Side-chain choices for a minibinder against a MarR family regulator

The binder covers a surface made of helices and loops, where a patch of valine and leucine side chains lies among serines and charged residues. This surface belongs to a DNA-binding MarR family transcriptional regulator from Actinomycetes. Nothing here is measured in an assay: all structures and effects on binding are a model's predictions.

Target sequence: MTSPAPDLATNLRVATLRLSRRLRRELVSSCTESQYAVLAALVHVGPLSPGELAERERVQAPSMTRTVAALEDVGLVARTKHPTDGRGVVVTITDAGREVVAETKRRRNAWLNQALAGLSEDERDTVARAAEILRRMTEG

Starting binder sequence: MSEELKQLRRRYERLEEKYKSDVRLVKILLKNAKKPEHIKAFRQVIRQNKEALRQVRRKLEELERAAQ

This is the structural model for those sequences.
Amino acid sequence: MTSPAPDLATNLRVATLRLSRRLRRELVSSCTESQYAVLAALVHVGPLSPGELAERERVQAPSMTRTVAALEDVGLVARTKHPTDGRGVVVTITDAGREVVAETKRRRNAWLNQALAGLSEDERDTVARAAEILRRMTEG
Amino acid sequence: MSEELKQLRRRYERLEEKYKSDVRLVKILLKNAKKPEHIKAFRQVIRQNKEALRQVRRKLEELERAAQ
């Protein structure tokens, strides 16, 4: 028996959680994980109300209000008038906020590319096929 | 250069890029900052990252000499 792991599900869970944890460390120093999550959501989805942000990030409304205020104070997001609700506001990302997200993505990809360069061609092919399978497994 | 030295050099190259990009991004935040406490904090982050960058560059020079 050359493999210590008992089954595929256990090995997959451990490997993906470790990879995710490693990628999360590639965050710009001016930004917390909570702040980054808000910026990433705004890039991915577009403008969202503070309530929608709180729901997406699974945090309480007061916590999200503080996060949005901190981001606004340093110019990474702005509050603007809701397009159809005259009393509502939406949170939008600024150009500076987009740069934080883009730099974090660049750092994560730089680390991944360096790690992938240490693999054989066969290993890289295997990882590519696995990534496609994992994408399909997590859709829906 | 041994595989161990190549791996160590790549690690420091990644750190160099991280400190460079942190300085660049924090300078953008500093340009837009209005509150004195934010200005002070951002200037301190820039100073710390520039010092860290100098140390990483010295280490990279040391590793380059060891490879010759």
């Amino acid at each position: 028996m050359t493999s210590p792991a008992p089954d595929l599900a256990t090995n997959l869970r451990v490997a993906t959680l470790r990879l995710s944890r490693r990628l999360r460390r590639e965050l710009v120093s001016s930004c917390t994980e909570s702040q980054y999550a808000v910026l990433a959501a705004l890039v991915h989805v577009g403008p969202l109300s503070p309530g929608e942000l709180a729901e997406r990030e699974r945090v309480q409304a007061p916590s999200m209000t503080r996060t949005v205020a901190a981001l606004e104070d340093v110019g990474l997001v702005a509050r603007t008038k809701h397009p159809t609700d005259g009393r509502g506001v939406v949170v939008t990302i600024t150009d500076a906020g987009r740069e934080v997200v883009a730099e974090t993505k660049r750092r994560r990809n730089a680390w991944l590319n360096q790690a992938l360069a240490g693999l054989s061609e066969d290993e890289r092919d295997t990882v590519a096929r696995a990534a496609e399978i994992l994408r399909r497994m997590t859709e829906g | 250069m041994s595989e161990e030295l190549k791996q160590l050099r790549r690690r420091y190259e990644r750190l160099e890029e991280k400190y460079k990009s942190d300085v660049r991004l924090v300078k953008i935040l500093l340009k837009n900052a209005k509150k004195p406490e934010h200005i002070k904090a951002f200037r301190q982050v820039i100073r710390q990252n520039k010092e860290a960058l100098r140390q990483v560059r010295r280490k990279l020079e040391e590793l380059e000499r060891a490879a010759q």

The binder has 68 residues and meets the target with two helices and the loop between them. Each variant makes one mutation in the running best, which is initially the starting binder, and is compared with it. Mutations always refer to binder positions.

1. Binder Val26, in the first helix, only grazes target Ser30. What happens when V26W puts a large aromatic ring there? Result: the mutation is disfavored by the calculation. The model cannot place this variant on the target with confidence, so there are no new contacts to read. Tryptophan may be too bulky for a position so close to the target's loop. Val26 stays.

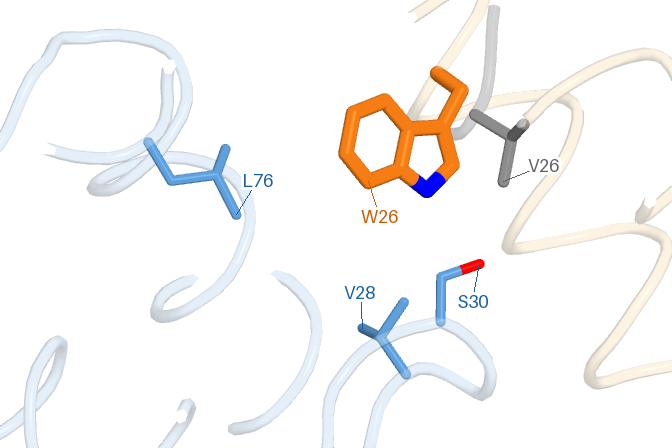
V26W is shown with target Val28, Ser30 and Leu76, with the old side chain in gray, the new one in orange and the target's residues in blue. Throughout, dashed lines are the polar contacts of just the one model drawn; a bond that most other predictions lack is treated as absent in the text.

2. How does the binder respond to R14A, which cuts a long, charged side chain in the first helix down to a methyl group? Result: the change is predicted to be harmless, with no clear gain. Binder Arg14 rests against target Trp111 and Gln114 and hydrogen-bonds to the latter, whereas alanine makes no lasting contact. The arginine also lies near the positive charge of target Arg22, so relief of that repulsion may offset the loss. The running best keeps Arg14.

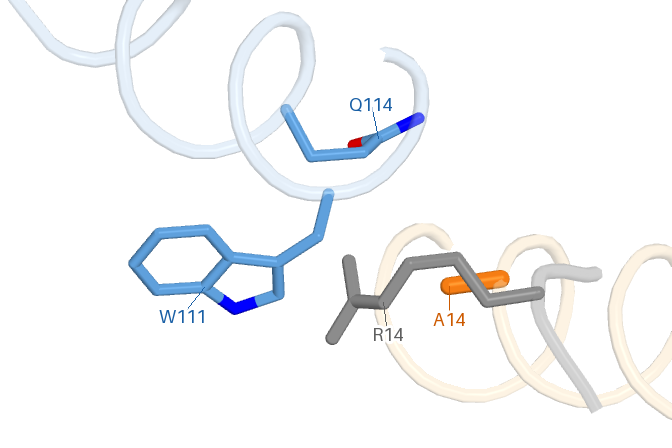
R14A is shown with target Trp111 and Gln114.

3. What follows from D22Q, which trades an acid in the first helix for a longer, neutral amide? Result: the calculation disfavors it. Binder Asp22 forms a salt bridge with target Arg107 and sits against target Ser29, hydrogen-bonding to both its backbone and its side chain. With glutamine, no reliable binding arrangement emerges. An amide can form hydrogen bonds but no salt bridge, and its extra length may spoil the fit. Asp22 is retained.

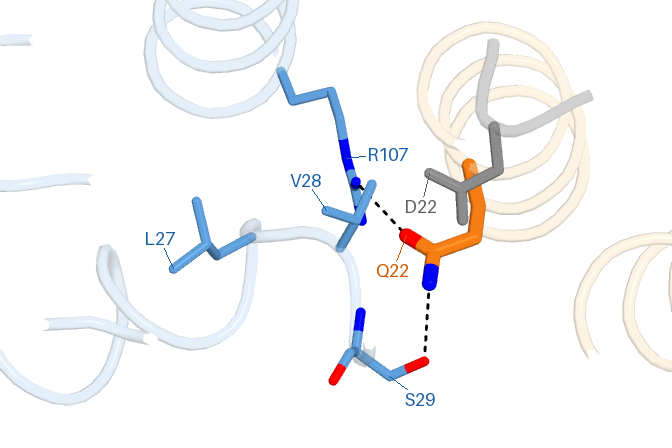
D22Q appears beside target Leu27, Val28, Ser29 and Arg107.

4. Binder Ile28, in the first helix, lightly brushes target Ala96 and Glu99. What does I28H do? Result: it is predicted to be harmful. The binder's placement becomes uncertain, which such faint original contacts do not explain. One possibility is that the polar histidine ring supports the binder's own structure less well than isoleucine does. The mutation is dropped.

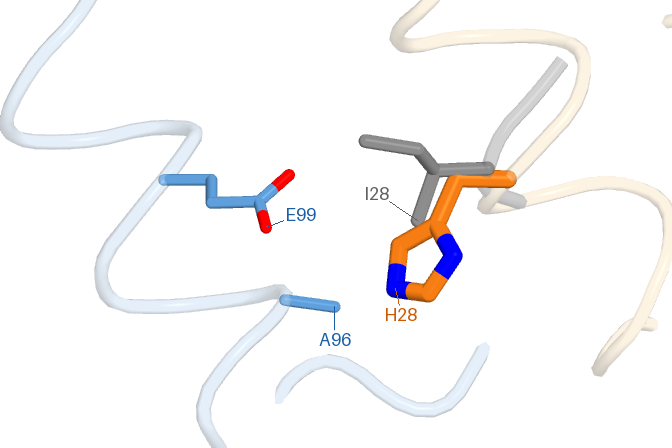
I28H is drawn with target Ala96 and Glu99.

5. How does K18Q, which removes a positive charge from the first helix, compare with the running best? Result: the calculation has no real preference. Binder Lys18 makes a salt bridge with target Glu26 and a backbone hydrogen bond with target Arg107. Glutamine keeps the backbone bond, replaces the salt bridge with a hydrogen bond and settles against Arg107. The exchange appears roughly even, and Lys18 stays.

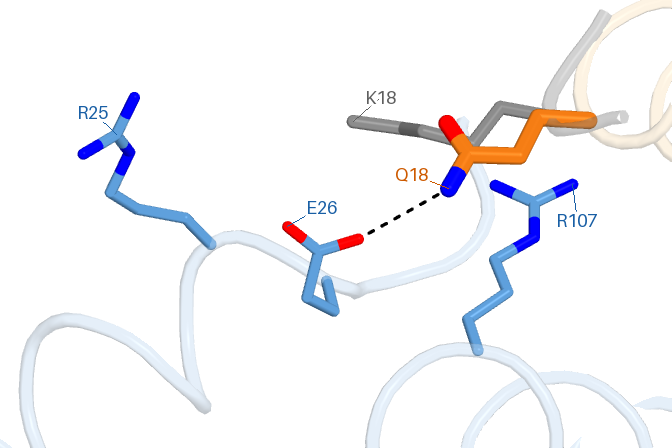
K18Q is shown with target Arg25, Glu26 and Arg107.

6. What if D22S puts a small hydroxyl side chain in place of the binder's aspartate? Result: this mutation is predicted to be harmful. The model finds no dependable complex to replace the one in which Asp22 links target Ser29 and Arg107. Serine can hydrogen-bond, but it probably lacks the reach and charge to serve both partners. The running best is unchanged.

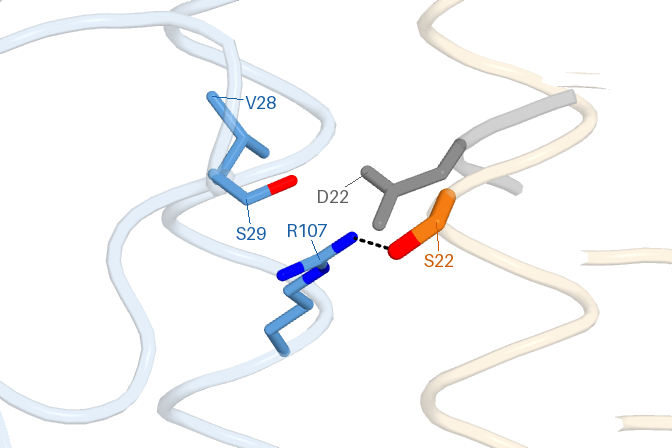
D22S appears with target Val28, Ser29 and Arg107.

7. Binder Asn49, in the second helix, is just within reach of target Ser29. How does the nonpolar replacement N49V fare? Result: it is disfavored by the calculation. The variant has no well-defined position on the target, and the slight original contact says little about why. Valine cannot hydrogen-bond through its side chain, which may suit the neighborhood of a serine poorly. Asn49 remains.

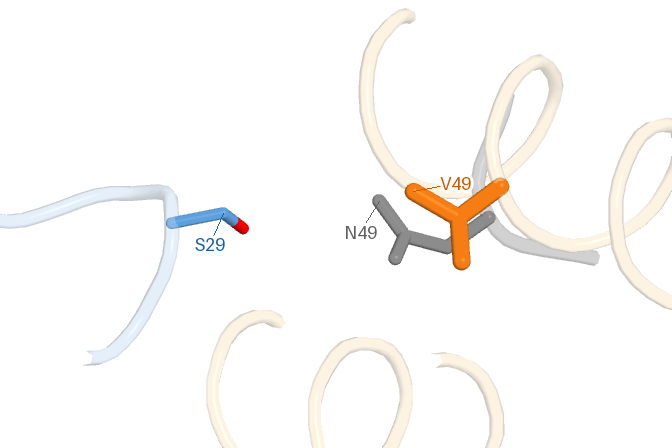
N49V is drawn beside target Ser29.

8. What is the effect of R24E, a charge reversal in the first helix? Result: the model predicts harm. Binder Arg24 forms a salt bridge with target Glu103, although it also lies near the like-charged target Arg106. Glutamate might in principle pair with that arginine, but the modelled complex becomes unreliable. A likely reason is that it brings a negative charge up to target Glu103 and Glu99. Arg24 is kept.

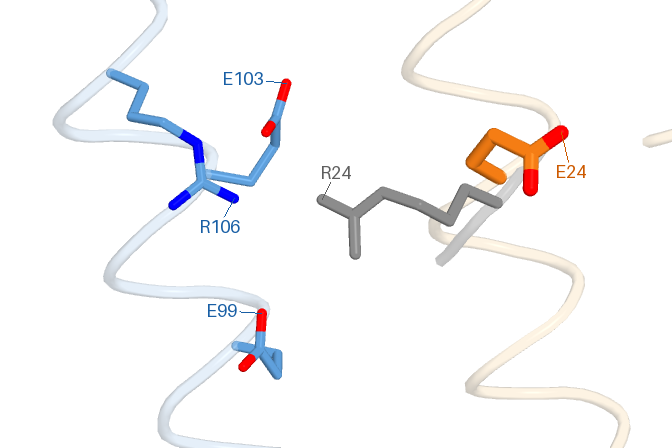
R24E is shown with target Glu99, Glu103 and Arg106.

9. What happens when F42L replaces an aromatic ring in the second helix with a smaller hydrophobic side chain? Result: the calculation strongly favors it. Binder Phe42 presses against target Val74, which leucine hardly reaches. Elsewhere, binder Val26 now rests on target Ser30 and binder Asn32 on target Val74 and Gly75, while binder Lys35 loses its salt bridge with target Asp73. Removing the ring may let the first helix settle closer to the target. F42L is carried forward in the new running best.

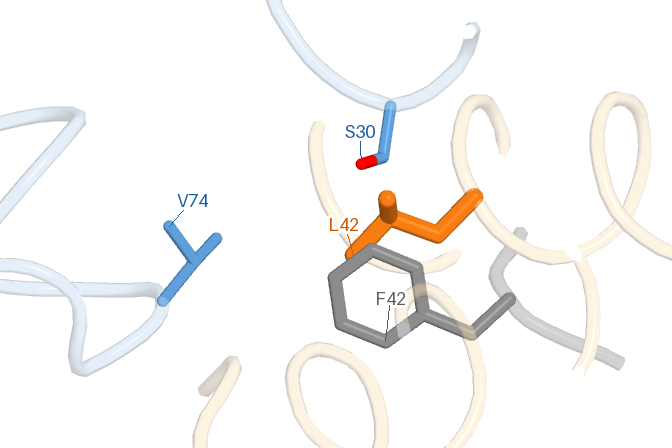
F42L appears with target Ser30 and Val74.

10. How does L29M, which puts an unbranched hydrophobic side chain in the first helix, affect the design? Result: it is predicted to be helpful. Both leucine and methionine lie against target Val74 and Leu76. Binder Leu25 gains contact with target Glu99, and binder Val26 shifts from target Ser30 to Ser29. Binder Ser21 loses its hydrogen bond to target Arg107, and binder Val45 eases off target Ser29. These mixed changes give no single cause, though flexible methionine may fit the nonpolar patch better. L29M joins the running best.

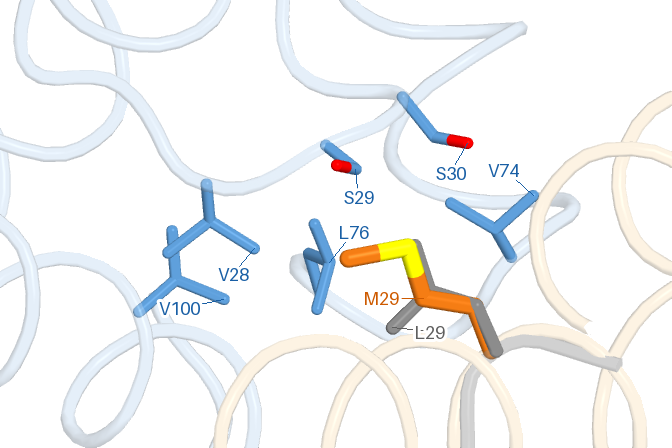
L29M is drawn among target Val28, Ser29, Ser30, Val74, Leu76 and Val100.

11. Binder Asn32 sits at the end of the first helix. What comes of making it hydrophobic with N32I? Result: the variant is disfavored. Isoleucine meets target Val74 and Gly75 just as asparagine does. Binder Arg14 moves its packing from target Gln114 to Ala110, binder Ser21 regains its bond to target Arg107, and binder Val26 no longer rests on target Ser29. The contacts do not clearly account for the outcome, and Asn32 stays.

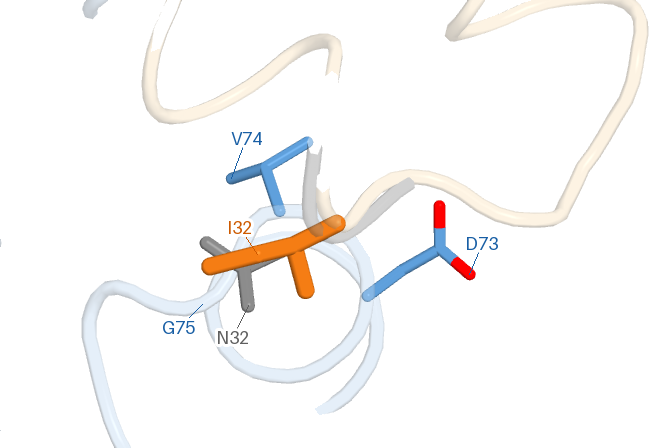
N32I is shown with target Asp73, Val74 and Gly75.

12. What does K18Q do now that the binder carries F42L and L29M? Result: it is again predicted to be neutral. Here lysine and glutamine alike lie against target Arg107 and make a backbone hydrogen bond with it, which suggests that the charge matters little. Binder Arg14 loses its packing against target Gln114 at no evident cost. The mutation is not adopted.

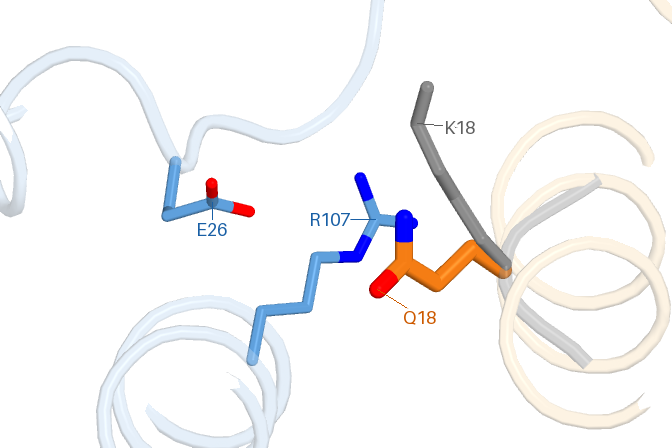
K18Q appears beside target Glu26 and Arg107.

13. Binder Ala33, in the connecting loop, skims target Asp73 and Val74. How does the larger side chain of A33V fare? Result: it is predicted to be very harmful. Valine makes fuller contact with target Val74, but binder His38 no longer rests on target Ala70, nor binder Arg14 on target Gln114. The branched side chain may distort the loop or tilt the binder, so that a local gain costs more elsewhere. Ala33 is retained.

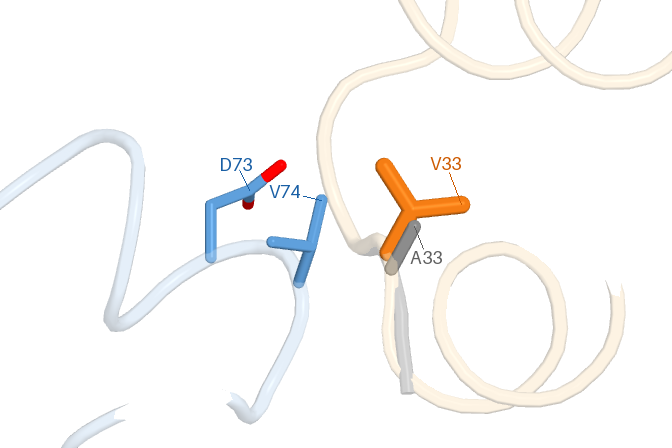
A33V is drawn with target Asp73 and Val74.

14. What happens when V45A shortens a side chain in the second helix? Result: the mutation is favored by the calculation. Valine and alanine both make only glancing contact with target Ser29 and Ser30. Binder Asp22 loses its hydrogen bond to the side chain of target Ser29 but keeps the one to its backbone. The contacts do not explain the gain, which may reflect alanine's greater tendency to form helices or less crowding near the target's loop. V45A becomes part of the running best.

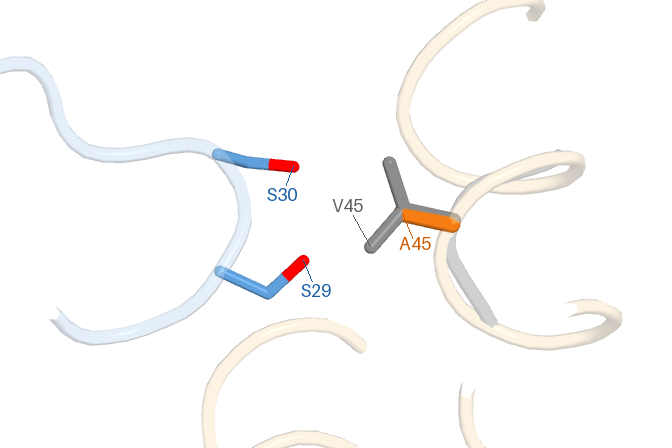
V45A is shown with target Ser29 and Ser30.

15. How does the design respond when R14P puts a proline in the first helix? Result: the mutation is predicted to be harmless, though no help. Binder Arg14 lies against target Gln114 and hydrogen-bonds to it, while proline scarcely meets it. Proline often disrupts helices, yet both it and alanine are tolerated here, suggesting that this end of the interface contributes little. Arg14 stays.

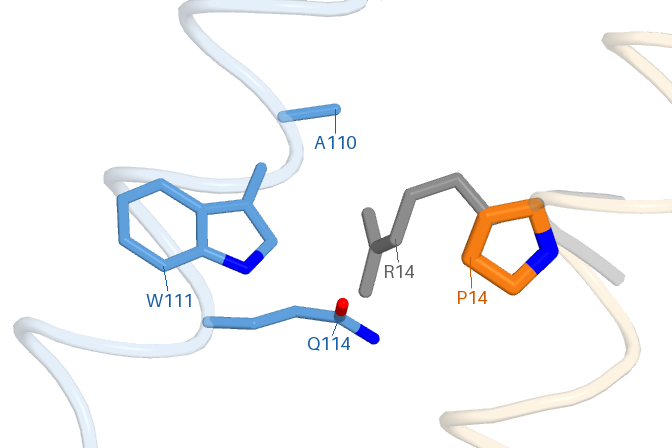
R14P appears with target Ala110, Trp111 and Gln114.

16. What follows when D22K turns the binder's negative charge at this position into a positive one? Result: the calculation strongly disfavors it. Aspartate bonds to the backbone of target Ser29 and pairs with target Arg107, whereas the lysine variant cannot be placed with any assurance. Lysine's charged amine cannot accept a hydrogen bond and would be expected to repel the arginine. The running best keeps Asp22.

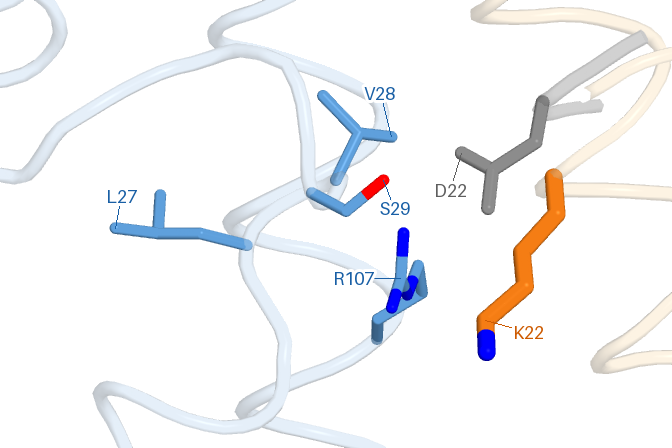
D22K is drawn with target Leu27, Val28, Ser29 and Arg107.

17. What is the effect of H38N, which swaps a ring early in the second helix for a small amide? Result: the predicted outcome is about the same. Binder His38 lies against target Ala70, Asp73 and Val74 and hydrogen-bonds to Asp73. Asparagine keeps only the hydrogen bond, and binder Arg14 also loses its packing on target Gln114. The bond to Asp73 may therefore be the more useful part of the histidine's role. His38 remains.

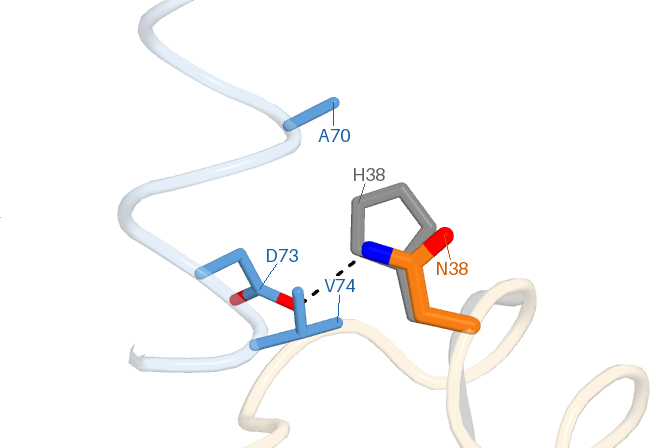
H38N is shown with target Ala70, Asp73 and Val74.

18. How does K34R, which exchanges one basic residue for another in the binder's loop, turn out? Result: it is neither favored nor disfavored. Both residues make a backbone hydrogen bond with target Asp73, an interaction that probably depends little on which side chain is present. Binder Arg14 again gives up its packing on target Gln114 without apparent penalty. Lys34 is kept.

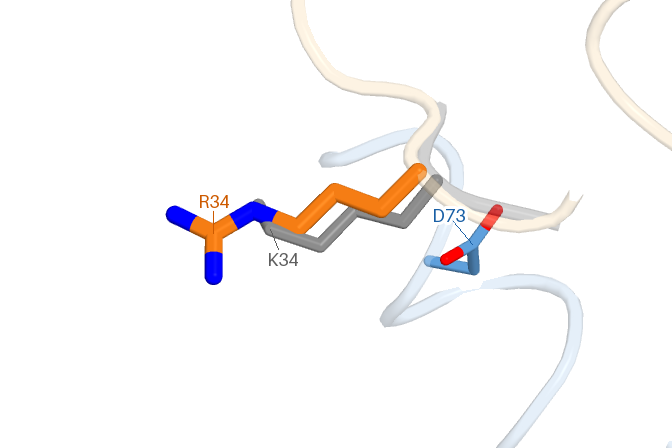
K34R appears beside target Asp73.

19. What happens with D22L, which gives the binder a nonpolar side chain shaped roughly like aspartate? Result: it is predicted to be very harmful, and the model settles on no trustworthy complex. Leucine's side chain can supply neither the hydrogen bond to target Ser29 nor the salt bridge with target Arg107. Taken with glutamine, serine and lysine, this points to a need for a short, negatively charged side chain. Asp22 stays.

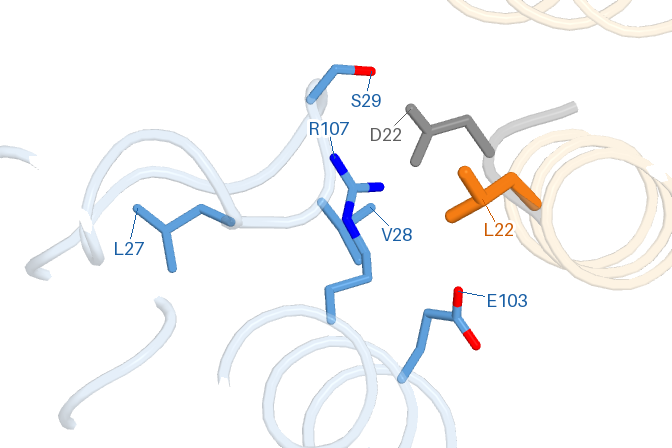
D22L is drawn with target Leu27, Val28, Ser29, Glu103 and Arg107.

The best design in the series carries F42L, L29M and V45A, and the calculation strongly favors it over the start. Its interface is predicted with confidence.

Final binder sequence: MSEELKQLRRRYERLEEKYKSDVRLVKIMLKNAKKPEHIKALRQAIRQNKEALRQVRRKLEELERAAQ

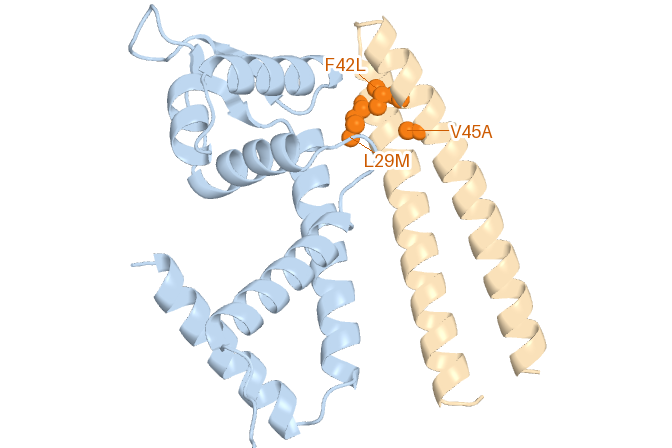
The whole final complex is shown with the target in pale blue, the binder in pale orange and the side chains that differ from the start as orange spheres.

Against this target, the predictions favor a first helix that combines matched charges with hydrophobic packing. The clearest preference is for aspartate at binder position 22, linking target Ser29 and Arg107. Arginine is favored over glutamate at position 24, where it pairs with target Glu99 in the final model. Binder Leu25 lies against target Val28, Glu99 and Glu103, and methionine is preferred to leucine at position 29, over target Val74 and Leu76.

Around these contacts, the predictions favor modest size on the binder: leucine over phenylalanine at 42, alanine over valine at 33 and 45, and valine over tryptophan at 26. Polar asparagine is preferred to the branched hydrophobic residues tried at 32 and 49, and binder Asn49 hydrogen-bonds to target Ser29 in the final model. Target Asp73 takes backbone hydrogen bonds from the binder's loop and a hydrogen bond from position 38, where histidine or asparagine serves. Binder positions 14, 18 and 34 tolerate the mutations tried. The changes to avoid, as modelled, are replacing the acid at 22, reversing the charge at 24, placing histidine at 28, and adding bulk where the binder approaches the target's loops.